Client: Which surface of the target does this binder cover?

Consultant: It covers one face of a helix and the loop after it on histidinol-phosphate transaminase from Actinomycetota, a patch of both nonpolar and charged side chains. The structures and binding outcomes here are all computer predictions, based on how a model rates the interface, and none is measured.

Client: The target sequence is: MEARVARIAEERGRVAAALRDLPVDSWPSDANFILFRPRDRAADEVWGALLTHSVLIRNCADWDGLRGCLRVTIGTAEENDRFLHALKESL

The starting minibinder, 92 residues long, is: SEETRQEVIRILEDVVASARRAAEKGLAPGLGGLLAQLKIVLRVLRAGETPYASIARLMQQKVDDFRDVDNPEVQALVRQLEAFRDFNRAAA

The two are predicted to dock like this:
């Protein structure tokens, strides 16, 4: 039980750290997802580019208070690496 | 195949038209967001990309988002999303 919770928190921290090195704003979370907003490209354009890399995340851009935001769920290390790789190509 | 991509595009154009009508009538919250995302998918397909598995997963999310809306036109749109999901699953 604790090992699974620790792995999610560890991966969340790793993904959050990687996002800090990219041109996005991101917000801290204790949840199993991270909310972020691309700074240099419209969120809808980034979301569409991620689809071309076969990565689907939640587009939150039409929610009140979340304009321009996308949401990634923290998965396995492999899933998170695929997301980060695709995101670097999509920004 | 190119033939498959063109058929996916034709089906999606019908889904976009139905979503636009429902959004213009204000039949449920979130239809504007659905329409915007369907238009992005159409643009991706027209550019030559074929992310069929991701499109199917997105359609499943939208089916789930609108499944409980008590409106017959919205439910007809949900059935179109399901059919489009299934077509993209087969194409993947």
């Amino acid at each position: 039980m604790e090992a699974r919770v620790a792995r999610i928190a560890e991966e969340r921290g790793r993904v959050a750290a990687a996002l800090r090195d990219l041109p996005v704003d991101s917000w801290p979370s204790d949840a199993n997802f991270i909310l972020f907003r691309p700074r240099d490209r419209a969120a809808d354009e980034v979301w569409g580019a991620l689809l071309t890399h076969s990565v689907l995340i939640r587009n939150c851009a039409d929610w009140d208070g979340l304009r321009g935001c996308l949401r990634v769920t923290i998965g396995t290390a492999e899933e998170n690496d695929r997301f980060l790789h695709a995101l670097k190509e999509s920004l | 195949s190119e033939e498959t991509r063109q058929e996916v595009i034709r089906i999606l154009e019908d889904v976009v038209a139905s979503a636009r009508r429902a959004a213009e009538k204000g039949l449920a919250p979130g239809l504007g967001g659905l329409l915007a995302q369907l238009k992005i998918v159409l643009r991706v397909l027209r550019a030559g990309e074929t992310p069929y598995a991701s499109i199917a997963r997105l359609m499943q999310q939208k089916v789930d988002d609108f499944r409980d809306v008590d409106n017959p036109e919205v439910q007809a749109l949900v059935r179109q999303l399901e059919a489009f999901r299934d077509f993209n699953r087969a194409a993947a």

Call the best design so far the template, and compare each swap with it. The binder's Gln37 rests against the target's Trp47. What does Q37T do?

Consultant: The modelled interaction gets much weaker, and the binder has no reliable placement. Threonine is shorter and branches near the backbone, so it probably cannot lie along the ring as glutamine does.

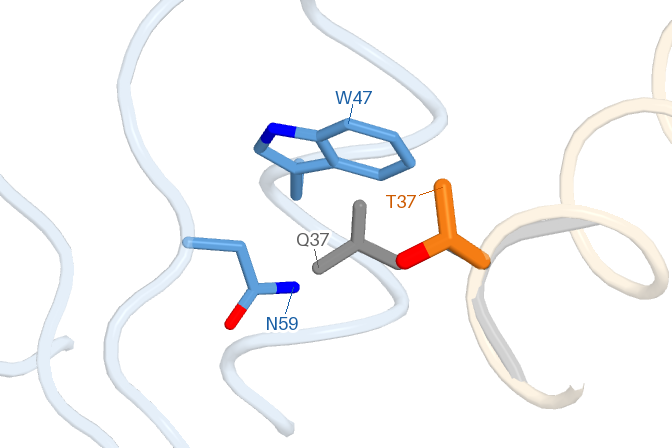
Q37T, laid onto the template's pose near target Trp47 and Asn59, with the old side chain gray, the new one orange and target residues blue. Dashes in these pictures mark polar contacts in a single prediction; the text counts only contacts that most of the models share.

Client: Binder Leu58 touches the target's Trp47 and Leu56. How does L58H fare?

Consultant: It weakens the modelled interaction and leaves the pose uncertain. A polar ring likely suits these two hydrophobic neighbours less well than leucine.

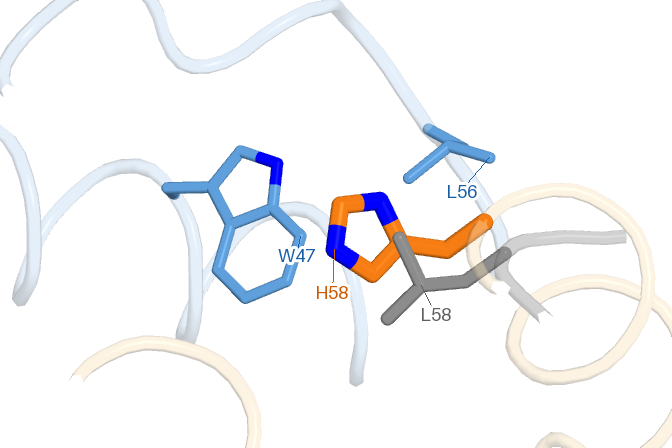
L58H beside target Trp47 and Leu56.

Client: What about V44I, where the binder's valine meets target Thr52?

Consultant: The modelled interaction becomes much stronger, making this design the template. Ile44 touches target Gly48 as well as Thr52, although binder Pro51 loses contact with target Leu51. The extra carbon probably fills space over the glycine, which has no side chain.

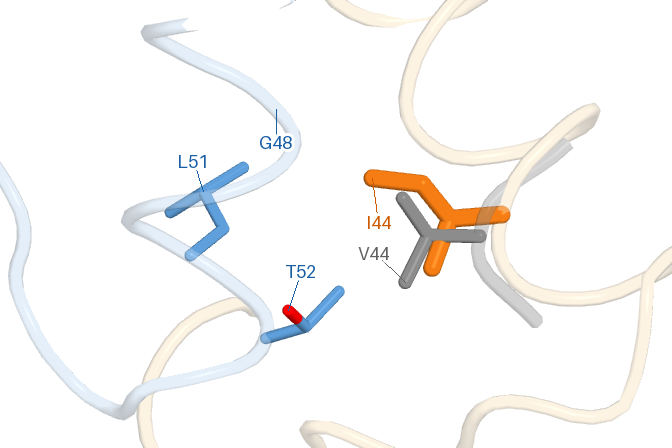
V44I with target Gly48, Leu51 and Thr52.

Client: In this template, binder Gln61 lies against target Arg58 and hydrogen-bonds to it. What happens with Q61E?

Consultant: Predicted strength stays about level, so glutamine remains. The glutamate still lies against that arginine and forms a salt bridge with it. Elsewhere, binder Gln37 gains contact with target Asn59, while binder Arg57 loses its hydrogen bond to the backbone of target Ser54. The gains and loss may cancel.

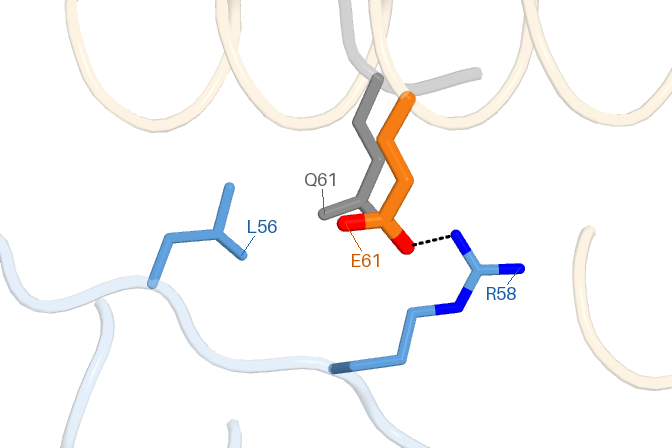
Q61E near target Leu56 and Arg58.

Client: The binder's own Ser54 touches target Leu51 and hydrogen-bonds to its backbone. And S54A?

Consultant: That strengthens the modelled interaction, and the swap joins the template. Ala54 sits against the target's Ser54, and binder Pro51 regains target Leu51. A small, helix-friendly methyl group may seat the binder well enough to outweigh the lost hydrogen bond.

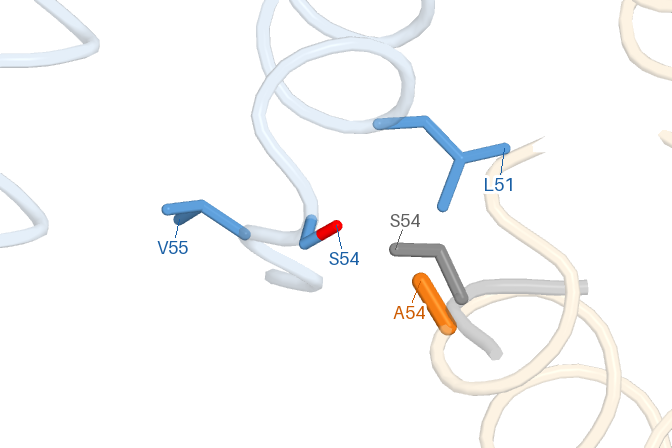
S54A with target Leu51, Ser54 and Val55.

Client: With that alanine touching target Ser54, what does A54N give?

Consultant: A far weaker modelled interaction. The asparagine contacts target Leu51, and binder Gln37 reaches target Asn59. However, binder Pro51 and Gln61 lose their packing, and binder Arg57 loses its hydrogen bond to the target backbone. The added bulk seems to shift the binder.

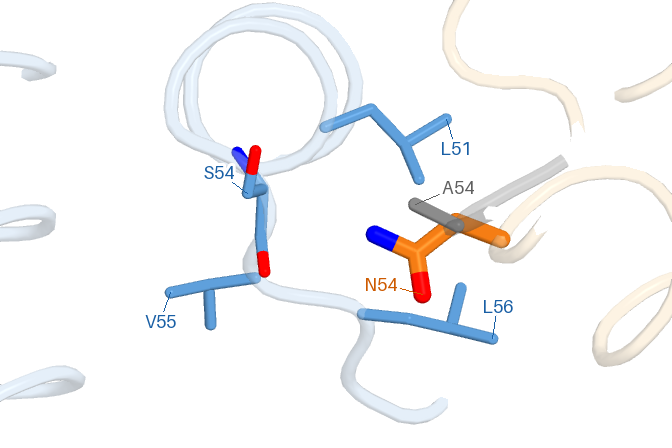
A54N among target Leu51, Ser54, Val55 and Leu56.

Client: Binder Gln61 still leans on target Arg58. How about Q61D?

Consultant: The modelled interaction gets weaker. Aspartate only grazes target Leu56. Since glutamate is tolerated here, the likely problem is the shorter reach rather than the charge.

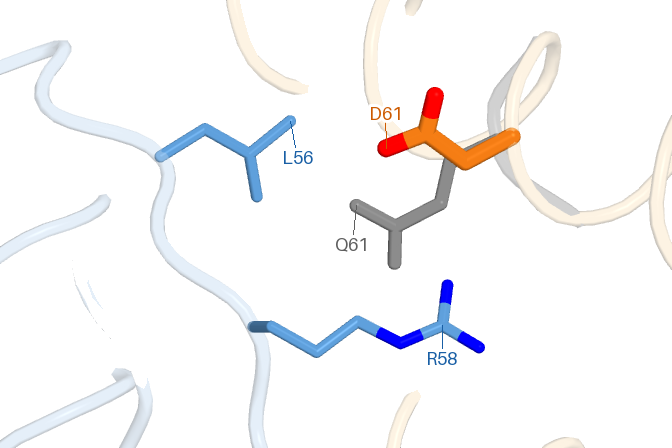
Q61D beside target Leu56 and Arg58.

Client: Binder Asp65 forms a salt bridge with target Arg58. What comes of D65E?

Consultant: A large drop in modelled strength. Glu65 makes no lasting contact with the target, and binder Gln61 also comes off the arginine. The charge is unchanged, which suggests that the bridge depends on exactly where the carboxylate sits.

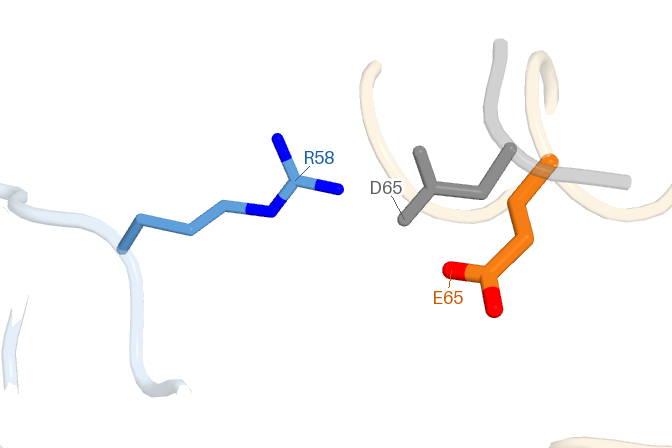
D65E with target Arg58.

Client: Back at binder Gln37, on target Trp47, what does Q37N do?

Consultant: It makes the modelled interaction much weaker. Asn37 still touches the tryptophan, so the contacts alone do not explain this. Possibly the shorter side chain covers the ring less well.

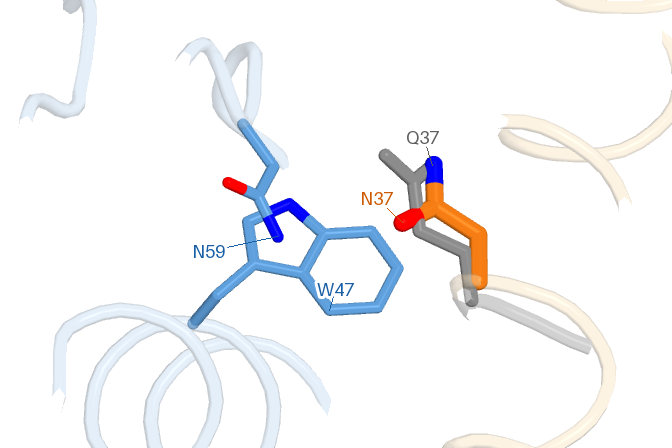
Q37N near target Trp47 and Asn59.

Client: A54R replaces the binder alanine next to target Ser54. How does that design compare?

Consultant: Its modelled interaction is far weaker, with no dependable pose. As with asparagine, the position probably lacks room for a larger side chain.

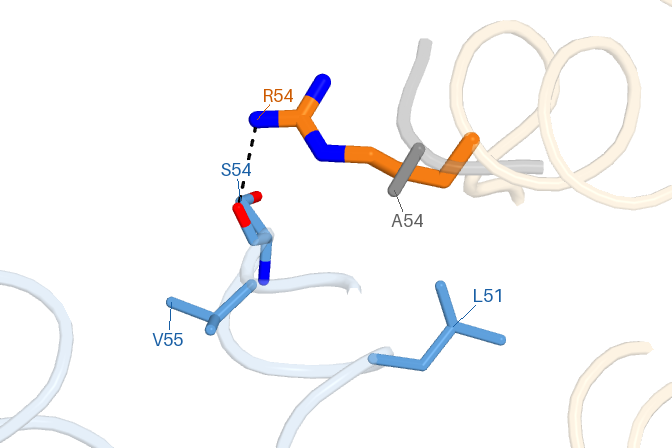
A54R with target Leu51, Ser54 and Val55.

Client: And Q37G, at the binder glutamine that meets target Trp47?

Consultant: The modelled interaction weakens sharply, and the binder's placement becomes uncertain. Glycine offers the ring no side chain and may also loosen the binder's second helix.

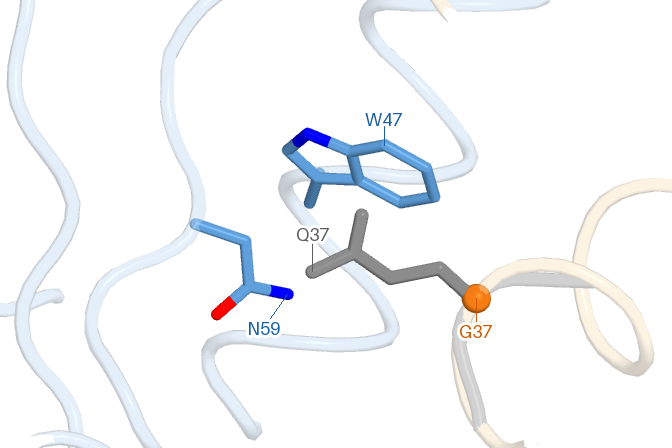
Q37G, laid onto the template's pose, with target Trp47 and Asn59.

Client: What about L58G, where the binder's leucine contacts target Trp47 and Leu56?

Consultant: The modelled interaction comes out much weaker. Gly58 hardly reaches target Leu56, and binder Arg57 and Gln61 lose their packing. Binder Gln37, Val41 and Arg43 pick up target Asn59, Trp47 and Glu45 respectively, the last through a salt bridge. Apparently these cannot replace the leucine's hydrophobic bulk.

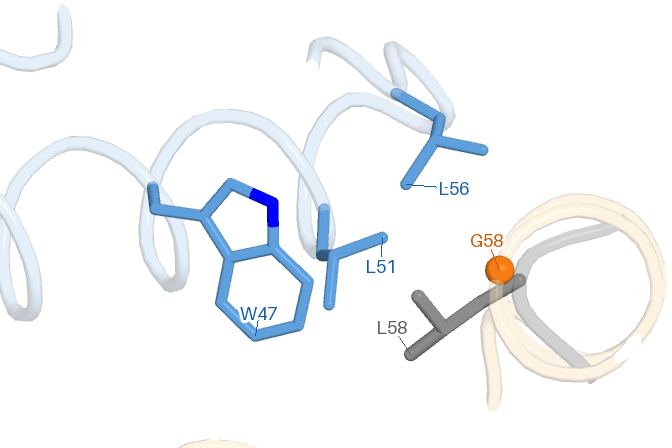
L58G among target Trp47, Leu51 and Leu56.

Client: Binder Ala36 has no consistent contact with the target. What does A36R change?

Consultant: The modelled interaction gets stronger, and this design takes over as template. Arg36 forms salt bridges with target Asp44 and Asp62 and also rests on the latter. Its length and positive charge likely let it engage an acidic patch beyond alanine's reach.

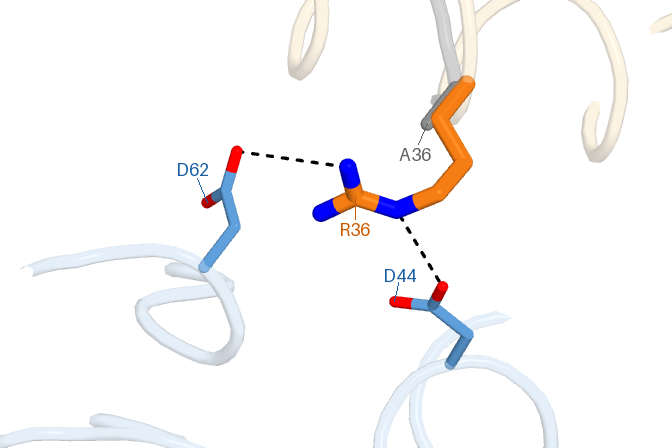
A36R with target Asp44 and Asp62.

Client: Returning to binder Asp65 and its salt bridge with target Arg58, how does D65Q do?

Consultant: The modelled interaction weakens. Gln65 finds no stable partner on the target. Being neutral it cannot form the bridge, and like glutamate it may be too long for this spot.

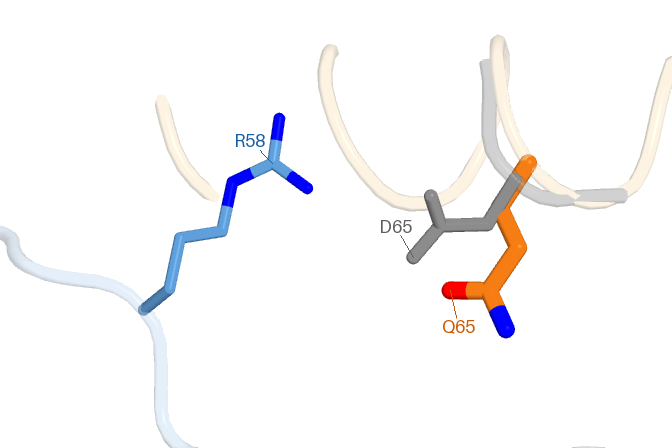
D65Q beside target Arg58.

Client: Binder Arg36 now pairs with target Asp44 and Asp62. What follows from R36N?

Consultant: The modelled interaction is essentially unchanged, and the template keeps arginine. Asn36 hydrogen-bonds to target Asp44, so a polar contact with that acid may be enough without a positive charge.

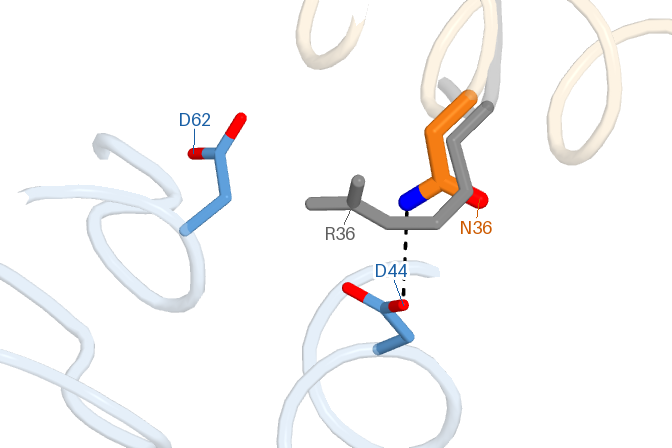
R36N near target Asp44 and Asp62.

Client: Binder Ile44 sits against target Gly48, Leu51 and Thr52. What is the effect of I44N?

Consultant: A weaker modelled interaction. Asn44 keeps target Thr52 and hydrogen-bonds to the backbone of Gly48, but loses Leu51. Binder Arg43 gains a salt bridge with target Glu45. Nonpolar coverage of this helix face seems to be worth more than those polar additions.

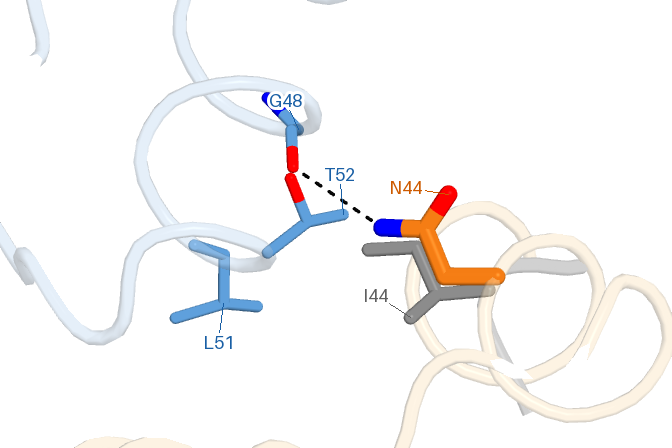
I44N with target Gly48, Leu51 and Thr52.

Client: Binder Val41 only brushes target Leu51. And V41L?

Consultant: The modelled interaction loses strength. Leucine makes the same marginal contact, so the contacts give no clear reason.

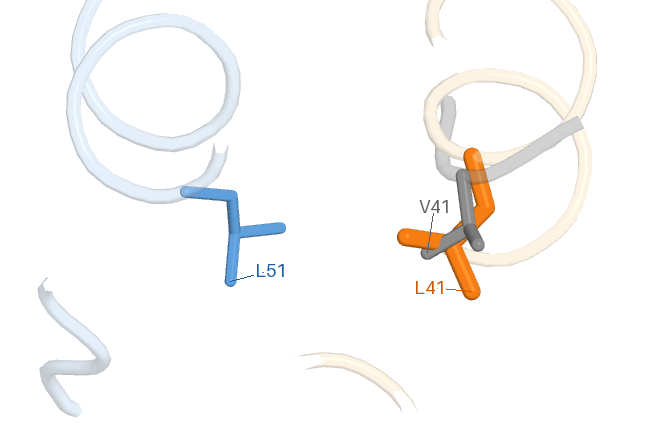
V41L beside target Leu51.

Client: Binder Ile40 lies on target Asp44 and Trp47. How does I40R turn out?

Consultant: The modelled interaction is much weaker. Arg40 touches target Asp44, Glu45, Trp47 and Gly48 and hydrogen-bonds to that aspartate's backbone, while binder Gln61 gains a hydrogen bond to target Arg58. Despite the wider contact, a flexible, charged chain probably fits beside the tryptophan less well than compact isoleucine.

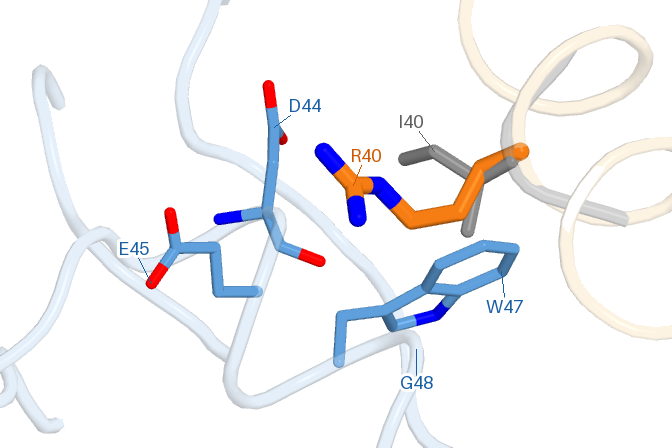
I40R among target Asp44, Glu45, Trp47 and Gly48.

Client: Which design is best overall?

Consultant: The one carrying V44I, S54A and A36R. Its modelled interaction is much stronger than the starting design's, and its interface is predicted with confidence. Its sequence is: SEETRQEVIRILEDVVASARRAAEKGLAPGLGGLLRQLKIVLRILRAGETPYAAIARLMQQKVDDFRDVDNPEVQALVRQLEAFRDFNRAAA

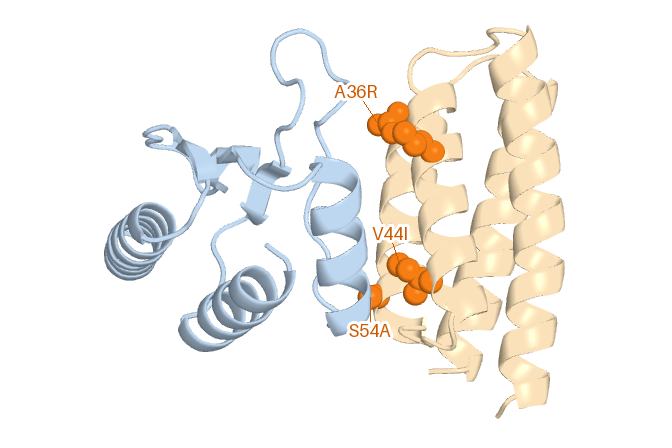
The whole final complex, with the target pale blue, the binder pale orange and the side chains that differ from the start as orange spheres.

Client: So what does this target want from a binder?

Consultant: The predictions favor close packing from the binder's second and third helices. Binder Gln37, Ile40 and Leu58 gather around target Trp47, with the leucine also reaching target Leu56. Isoleucine at binder position 44 covers target Gly48, Leu51 and Thr52, and a small alanine suits position 54 beside the target's loop.

Around that core, they favor polar side chains of suitable length. Target Arg58 is best met by aspartate at binder position 65 and glutamine or glutamate at 61. Arginine or asparagine at binder position 36 can engage target Asp44.

On the binder, they argue against shortening 37 or 61, lengthening 65, and adding bulk at 41 or 54. They also disfavor trading the hydrophobic side chains at 40, 44 and 58 for polar ones, or for glycine at 58, even where new contacts appear.